# Fitting a nanobody to the helical face of HigA

A surface that mixes aromatic rings with acidic side chains poses a chemical problem. Burying the rings is generally favorable, but stripping water from a carboxylate is costly unless a polar partner takes its place. Our target, the HigA family addiction module antitoxin from Oceanibaculum nanhaiense, presents such a surface to a 115-residue nanobody.

Target sequence: MAAATATATRDAFAIVTPGDVLKEEFLAEYGLSQNALARAIGISPNRIAEIVNDRRRITADTALRLGLYFGNSPEFWLNLQSQYDLKLAQRALGEEEARRIKAHKAA

Starting nanobody: QVQLQESGGGLVQPGGSLRLSCAASGSSISPYHLGWYRQPPGKQREWVATIFISGLTFYADSVKGRFAISRDNAKNTVYLQMNDLKPEDTAVYYCNANGPIVASWGQGTQVTVSS

This is the structural model for those sequences.
């Protein structure tokens, strides 16, 4: 229970997790079970469950498999993951620490 | 199956705007996630934006804040509003309807951004 407490966003432009997208926009909308997806893309049901519950990142290998299966390209899944990772990192860094980091002399 | 046709491409100066349309026929777009992809000259097709069945939108980093995807289910059409265009946005733009069995693709519309 401890590690998952900060996955939800609270702002008005809510940030959806990669697990939320896979679960809600694909599995639920298409009536597709986690086991059926796992069989279709050749990875374990436990790995799918971990992604759905935000316990496992979408790697390049998984992104490729999902993109081939759903037809929405690996870049969709990779961007979904990377944008979420960046948001979490920004939240953890905090505004005060971010202000202390000065940009190298930008042109 | 849903059939897609893009329009609205053209030549535009850097900093300009363009609105792409993708008209669907054969069936409703309502049950599909809709997206825009682009293929720059000599490069592989790359994802640009998605609007889910739920209406949630999602964008590639390179276009975030400049492009807006929308859907009008009543007109059976998906749109891409492109603002602050840059030379690197030059590409053939394709719309896509993503269903549980097969994705449908349009034939593409050329967008050229040049000074």
């Amino acid at each position: 229970m401890a590690a998952a407490t900060a996955t939800a966003t609270r702002d008005a432009f809510a940030i959806v997790t990669p697990g939320d997208v896979l679960k809600e926009e694909f599995l639920a909308e298409y009536g597709l079970s986690q086991n059926a997806l796992a069989r279709a893309i050749g990875i374990s049901p436990n790995r799918i469950a971990e992604i759905v519950n935000d316990r496992r990142r979408i790697t390049a290998d998984t992104a490729l498999r999902l993109g081939l299966y759903f037809g929405n390209s690996p870049e969709f899944w990779l961007n979904l993951q990377s944008q979420y990772d960046l948001k979490l990192a920004q939240r953890a860094l905090g505004e005060e620490e971010a202000r202390r980091i000065k940009a190298h002399k930008a042109a | 199956q849903v059939q897609l046709q893009e329009s609205g491409g053209g030549l535009v100066q850097p900093g300009g705007s363009l609105r792409l349309s993708c008209a669907a026929s054969g069936s409703s777009i309502s049950p599909y996630h809709l997206g825009w992809y682009r293929q720059p000259p000599g490069k592989q097709r790359e994802w640009v934006a998605t609007i889910f069945i739920s209406g949630l939108t999602f964008y590639a980093d390179s276009v975030k804040g400049r492009f807006a995807i929308s859907r009008d289910n009543a007109k059976n059409t998906v749109y891409l509003q492109m603002n602050d265009l840059k030379p690197e946005d030059t590409a053939v733009y394709y719309c896509n309807a993503n269903g549980p069995i097969v994705a449908s693709w349009g034939q593409g519309t050329q967008v050229t951004v040049s000074s």

All structures and binding effects here are computed, and none is measured. Numbering runs sequentially along each chain rather than following an antibody scheme. Each step makes replacements in the working design, the best one so far.

## The starting interface

In the binder's first recognition loop, CDR1, His33 rests against target Glu25, Phe26 and Tyr30. From CDR2, Phe52 covers target Val21, Glu25, Phe26 and Phe76, while Phe58 lies along the target helix bearing Phe76 and Gln83. CDR3 reaches target Tyr30, Phe70 and Gly71.

## Around target Tyr30 and Phe70

Step 1. The model suggests that Pro100Phe leaves affinity lower than before. Binder Pro100 sits against target Tyr30, and with phenylalanine no reliable binding arrangement emerges. Proline's compact ring or its restraint of the backbone may matter here.

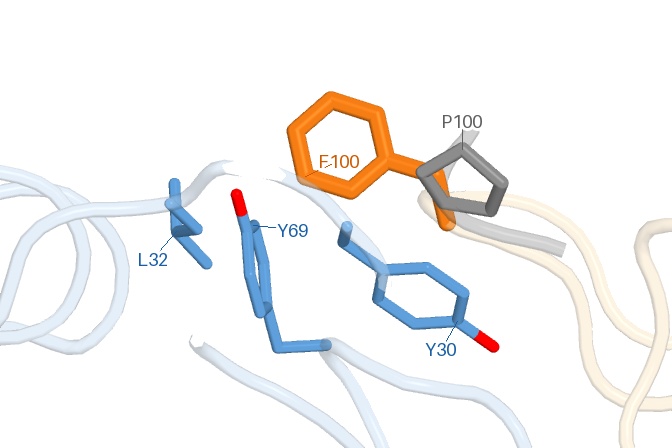
Pro100Phe is shown with the old side chain in gray, the new one in orange, and target Tyr30, Leu32 and Tyr69 in blue. Here and below, any dashes link polar atoms that lie close in one sampled model; the text follows the consensus of the predictions, so the two can differ.

Step 2. It seems from the prediction that Leu56Lys/Asn96Asp/Pro100Asp is strongly unfavorable to binding. Charges replace the nonpolar groups by which binder Leu56 meets target Val16 and binder Pro100 meets target Tyr30. The resulting complex is too uncertain to interpret, and the starting design stays.

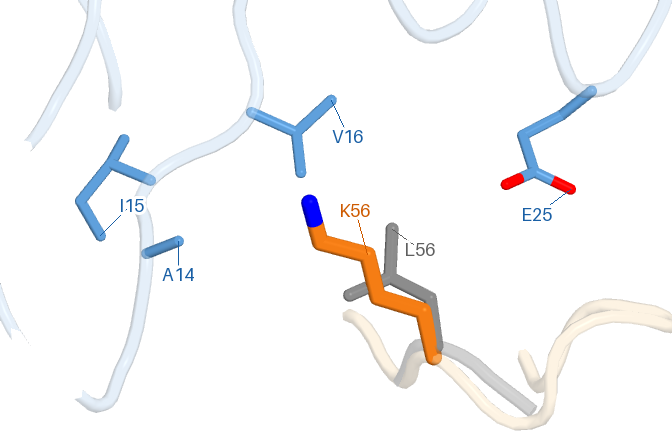
Leu56Lys is laid onto the earlier pose beside target Ala14, Ile15, Val16 and Glu25.

Step 3. Asn98Phe is predicted to be beneficial for binding, and it enters the working design. Asparagine's hydrogen bonds give way to a ring lying against target Phe26, Phe70, Gly71 and Asn72, so added burial plausibly repays their loss. Elsewhere, binder Tyr37 gains a hydrogen bond to target Ser73 and binder Ile53 reaches target Tyr30, while binder Leu56 leaves target Val16.

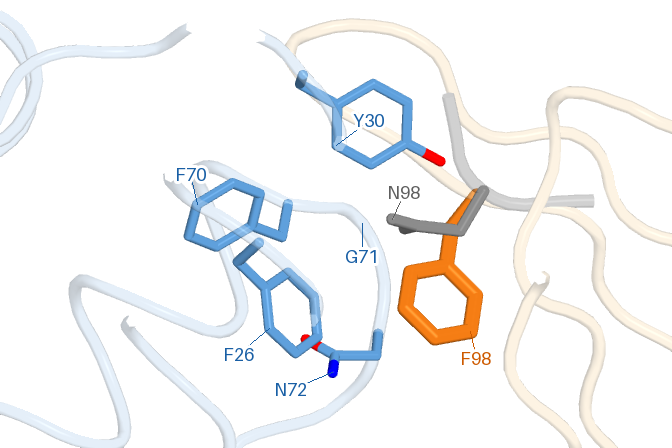
Asn98Phe appears among target Phe26, Tyr30, Phe70, Gly71 and Asn72.

## The CDR2 turn and the CDR3 loop

Step 4. Grafting Ser54Ala/Gly55Leu/Gly99Asp onto the working design greatly loosens its predicted grip. Alanine lacks the hydroxyl that bonds to target Glu25, and aspartate adds charge where glycine skims target Tyr30, Tyr69 and Phe70. Either could hurt, but the model cannot place this variant reliably.

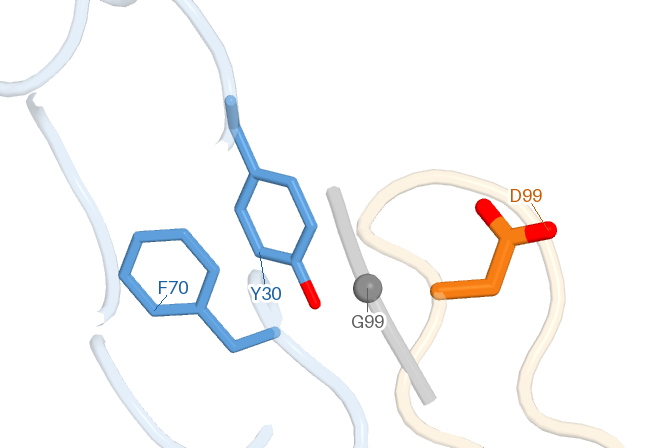
Gly99Asp is shown with target Tyr30 and Phe70.

Step 5. The model suggests that Ser54Arg lowers affinity. Serine's hydrogen bond to target Glu25 is exchanged for a salt bridge to target Glu29, and binder Ile53 loses contact with target Tyr30. A short, well-placed donor may be worth more here than a long, flexible cation.

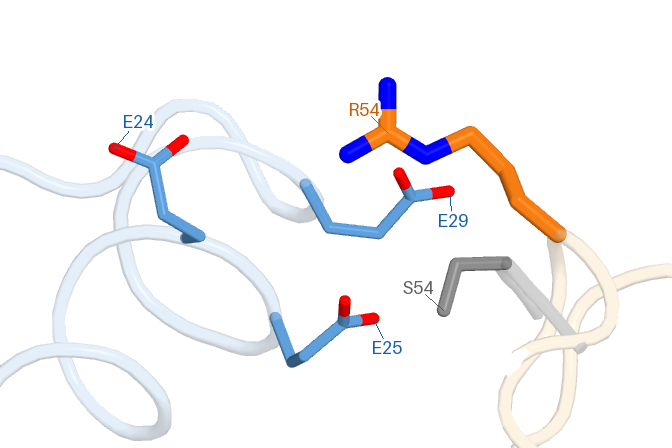
Ser54Arg appears beside target Glu24, Glu25 and Glu29.

Step 6. Phe52Ser/Phe98Ser/Pro100Asp, when modelled in the working design, seems highly unfavorable to binding. It removes both phenylalanines that meet target Phe26, along with the proline now resting on target Tyr30, Tyr69 and Phe70. No convincing complex results, probably because so much nonpolar surface is gone.

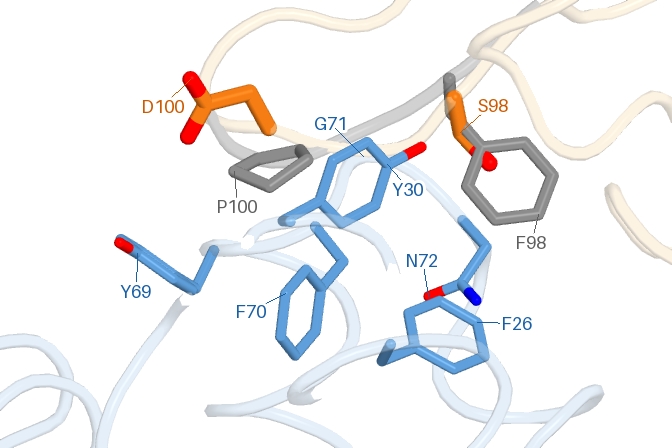
Phe98Ser/Pro100Asp is shown with target Phe26, Tyr30, Tyr69 and Phe70.

Step 7. Thr57Leu is likely, by the computation, detrimental to binding. Neither side chain holds a lasting contact with the target, so the contacts do not explain the loss.

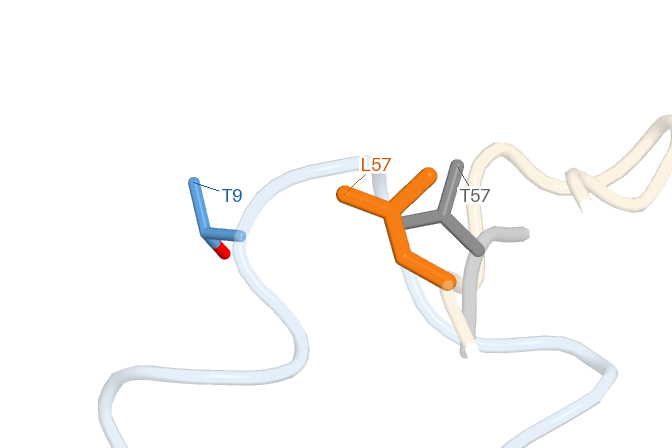
Thr57Leu is drawn with target Thr9.

Step 8. Grafting Phe98Asn/Gly99Lys/Ile101Gly onto the working design improves its predicted grip, and all three replacements carry forward. The restored Asn98 bonds through its backbone to target Tyr30, and binder Lys99 lies against that ring, as lysine's methylene chain is suited to do. Binder Gly101 gives up packing against target Tyr69 but keeps their backbone hydrogen bond. Binder Phe58 also moves from target Phe76, Asn79 and Gln83 toward Val16 and Val21. The gain belongs to the combination and does not show that asparagine alone beats phenylalanine.

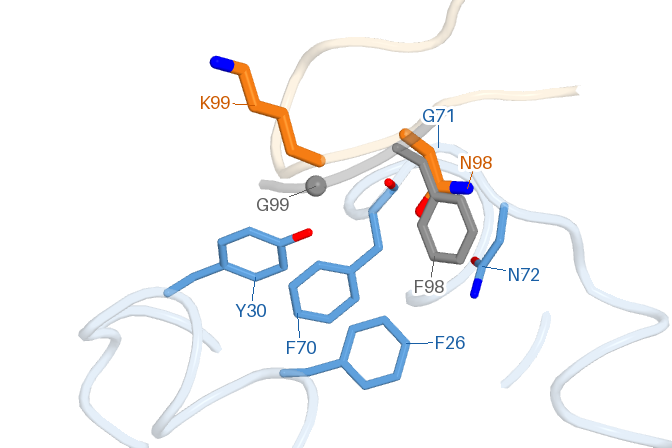
Phe98Asn/Gly99Lys appears with target Phe26, Tyr30, Phe70, Gly71 and Asn72.

## Target Phe76, Glu25 and Glu29

Step 9. The model suggests that Tyr32Phe/Thr50Pro/Leu56Phe leaves affinity lower. Binder position 32 loses a glancing contact with target Tyr30, and position 56 trades target Glu25 for Val16. Binder Pro50 still meets target Phe76, but proline lacks a backbone NH and may disturb its strand.

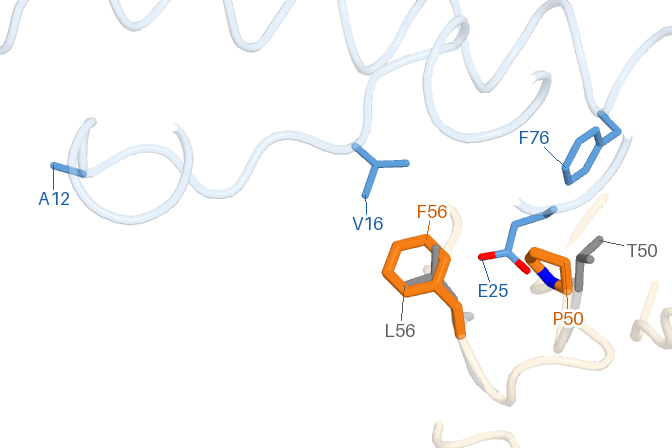
Thr50Pro/Leu56Phe is shown with target Ala12, Val16, Glu25 and Phe76.

Step 10. In the model, Thr50His/Ile53Asp/Lys99Val seems strongly unfavorable to binding. The nanobody docks differently, with its Asp53 paired to target Lys87 and its Val99 away from target Tyr30. Binder Ile53 ordinarily touches target Glu29 and Tyr30, so an acid there may be repelled.

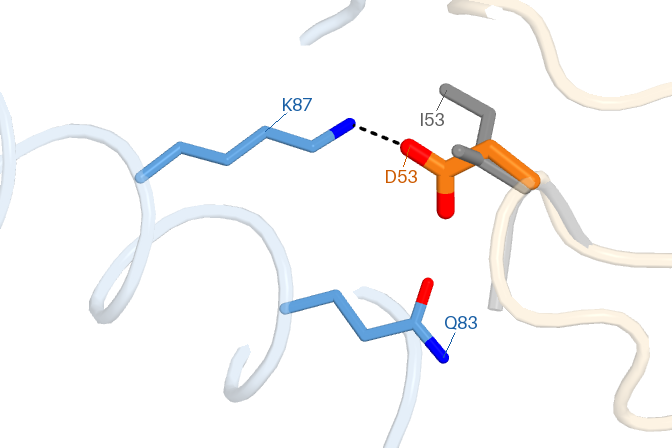
Ile53Asp is shown near target Gln83 and Lys87, with the old binder laid onto the new pose.

Step 11. Ile51Thr/Ser54Lys/Gly55Asp is expected to be very detrimental to binding. Like arginine earlier, binder Lys54 abandons target Glu25 for a salt bridge with Glu29. Binder positions 51 and 55 make no persistent contact before or after, though they could affect the shape of CDR2.

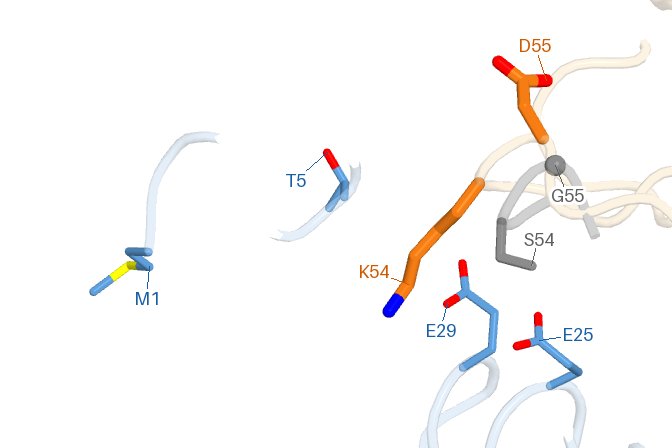
Ser54Lys/Gly55Asp appears with target Glu25 and Glu29.

Step 12. Adding Phe52Leu/Ile53Arg/Lys99Glu loosens the working design's modelled grip. The binder shifts, and its Arg53 forms a salt bridge with target Glu29. However, its Leu52 misses target Val21, and positions 53 and 99 no longer sit firmly against target Tyr30. The new charge pair apparently fails to compensate.

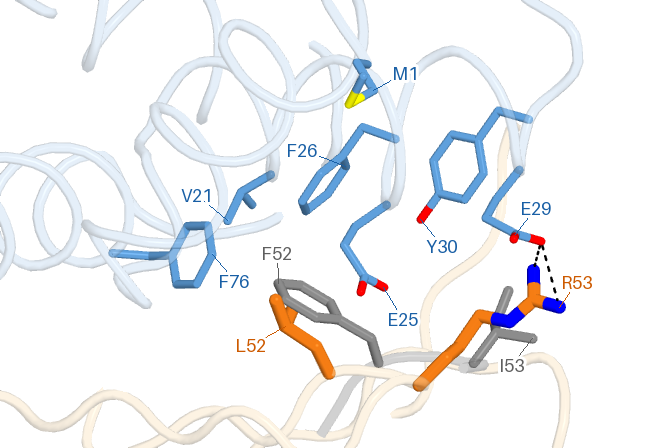
Phe52Leu/Ile53Arg is shown among target Val21, Glu25, Phe26, Glu29, Tyr30 and Phe76.

## From the target's Gly71 loop to its Glu25 helix

Step 13. The model suggests that Asn96Arg leaves affinity far lower. Binder Asn96 only grazes target Gly71, yet with arginine no dependable complex is found. There may be too little room beside this loop for a long, charged side chain.

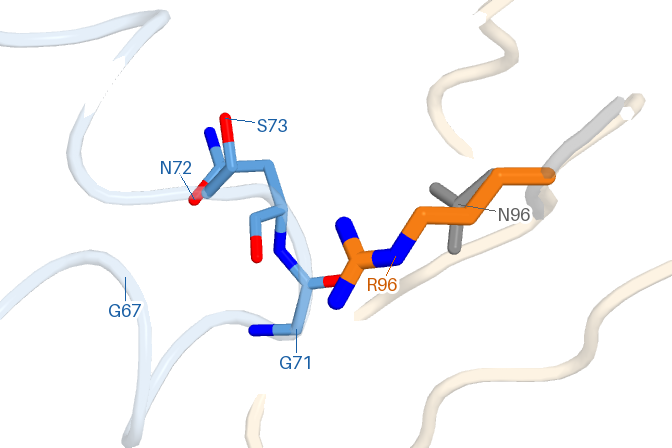
Asn96Arg is laid onto the earlier pose beside target Gly67, Gly71, Asn72 and Ser73.

Step 14. It seems from the model that Phe52Tyr/Ile53Val/Gly101Pro is highly unfavorable to binding. The binder's placement becomes uncertain, so explanations are tentative. Tyrosine brings a hydroxyl toward the largely nonpolar patch at target Phe26 and Phe76, and proline may disrupt the backbone hydrogen bond to target Tyr69.

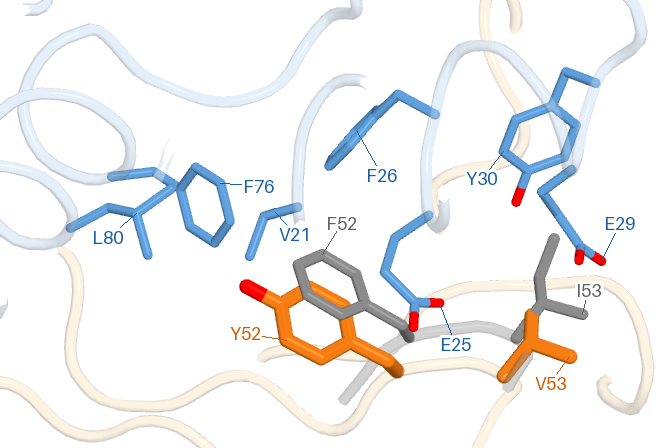
Phe52Tyr/Ile53Val appears with target Val21, Glu25, Phe26, Glu29, Tyr30 and Phe76.

Step 15. Phe52Gly/Ser54Asp/Asn98Lys is predicted to be severely detrimental to binding. The binder loses its ring against target Phe26 and Phe76, and an acid replaces its donor to target Glu25. It adopts another orientation, in which its Lys98 pairs with that glutamate instead of contacting target Gly71 and Asn72.

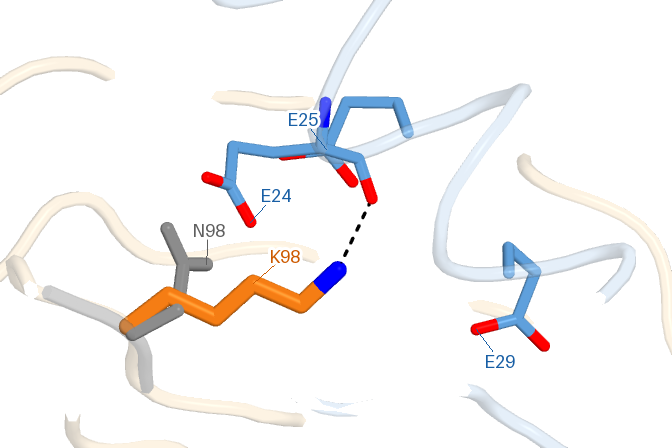
Asn98Lys is shown near target Glu24, Glu25 and Glu29, with the old binder laid onto the new pose.

## The flanks of CDR2 and CDR3

Step 16. Grafting Thr50Val/Gly55Asn/Tyr59Lys onto the working design loosens its predicted grip. Binder position 50 still touches target Phe76, position 59 keeps its backbone bond to target Gln83, and position 55 still has no regular partner. These contacts leave the decline unexplained.

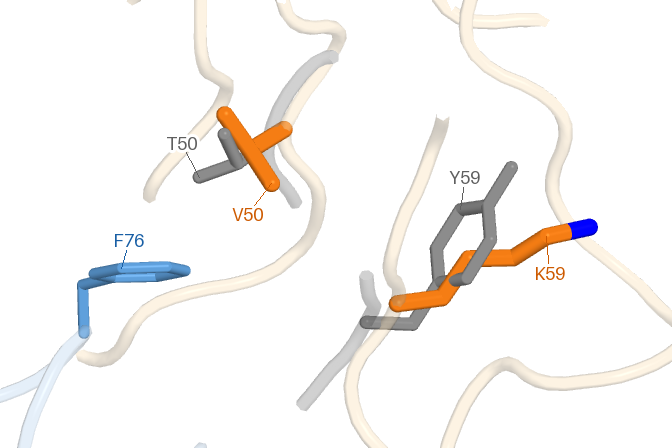
Thr50Val/Tyr59Lys is drawn with target Phe76.

Step 17. The model suggests that Leu56His/Tyr59Val/Gly101Arg leaves affinity higher, and this becomes the working design. Where leucine merely rests against target Glu25, histidine offers the acid a hydrogen bond. Binder Arg101 adds packing against target Tyr69 while keeping the backbone bond, and binder Val59 preserves the backbone bond to target Gln83. Binder Phe58 returns from target Val16 and Val21 to Phe76 and Gln83. Any of these changes may contribute, since none is tested alone.

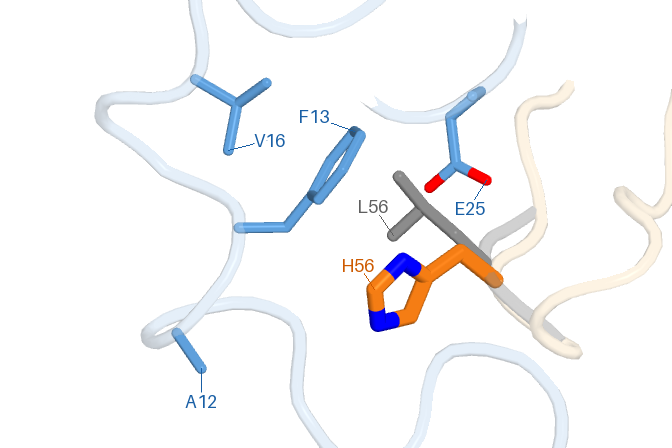
Leu56His appears beside target Ala12, Phe13, Val16 and Glu25.

Step 18. Arg101Gln seems, in the prediction, about inconsequential for binding, so arginine stays. Glutamine makes the same backbone bond and also lies against target Tyr69, which implies that positive charge matters little here.

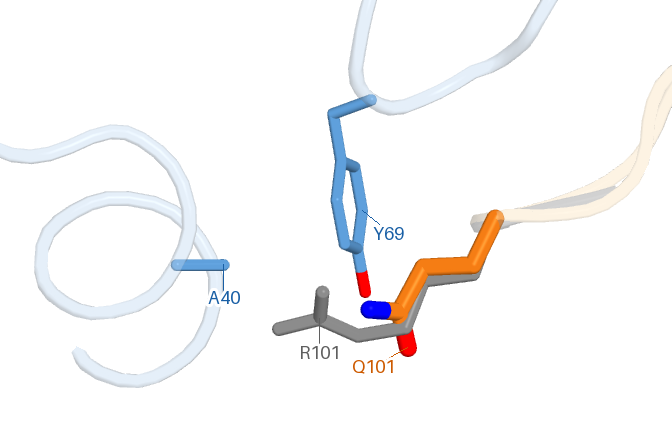
Arg101Gln is shown with target Ala40 and Tyr69.

Step 19. Gly55Trp/His56Lys/Asn98Val is expected to be detrimental to binding. Binder Lys56 makes a salt bridge to target Glu25 in place of histidine's hydrogen bond. Binder Val98 keeps the backbone bond to target Tyr30 but loses target Asn72, and the tryptophan finds no stable partner. Losing glycine may also strain the CDR2 turn, but the causes cannot be separated.

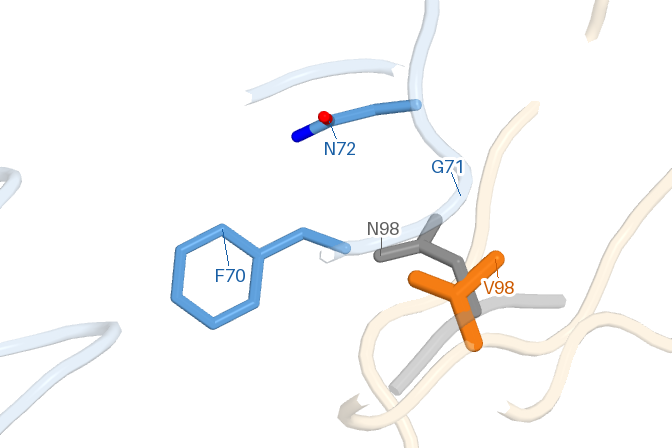
Asn98Val appears with target Phe70, Gly71 and Asn72.

## The whole interface

The best design comes from step 17 and is predicted to bind far better than the start. Its net changes are Leu56His/Tyr59Val/Gly99Lys/Ile101Arg, and its interface is modelled with confidence.

Final nanobody: QVQLQESGGGLVQPGGSLRLSCAASGSSISPYHLGWYRQPPGKQREWVATIFISGHTFVADSVKGRFAISRDNAKNTVYLQMNDLKPEDTAVYYCNANKPRVASWGQGTQVTVSS

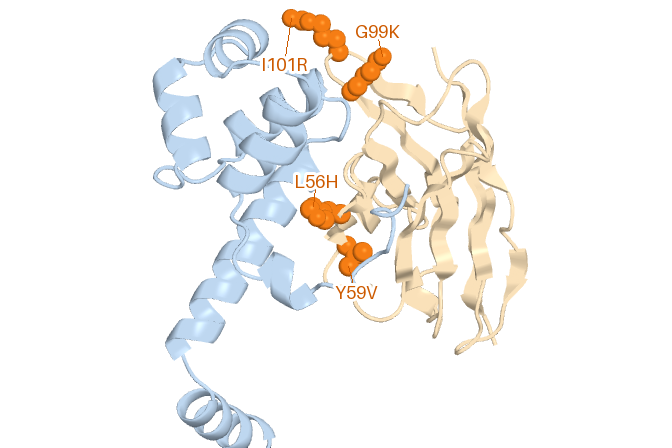
The final complex shows the target in pale blue, the binder in pale orange, and side chains that differ from the start as orange spheres.

The predictions favor a binder that covers the target's aromatic residues. Binder His33 and Phe52 meet target Phe26, while binder Trp47, Thr50, Phe52 and Phe58 surround target Phe76. Every variant lacking Phe52 fares worse, though each carries other replacements. Target Tyr30 takes aliphatic packing from binder Ile53, Lys99 and Pro100.

At target Glu25, the favored partners are the hydrogen-bonding side chains of binder Ser54 and His56. Binder positions 59 and 101 use their backbones to reach target Gln83 and Tyr69, respectively, and 101 accepts either arginine or glutamine. Binder position 98 can be phenylalanine or asparagine, depending perhaps on its neighbors.

The predictions disfavor a long cation at binder position 54, arginine at 96, leucine at 57 and phenylalanine at 100. Combinations that remove binder Gly55 or add acids to CDR2 or CDR3 also consistently lose. Above all, they favor keeping existing packing and hydrogen bonds over trading them for new salt bridges.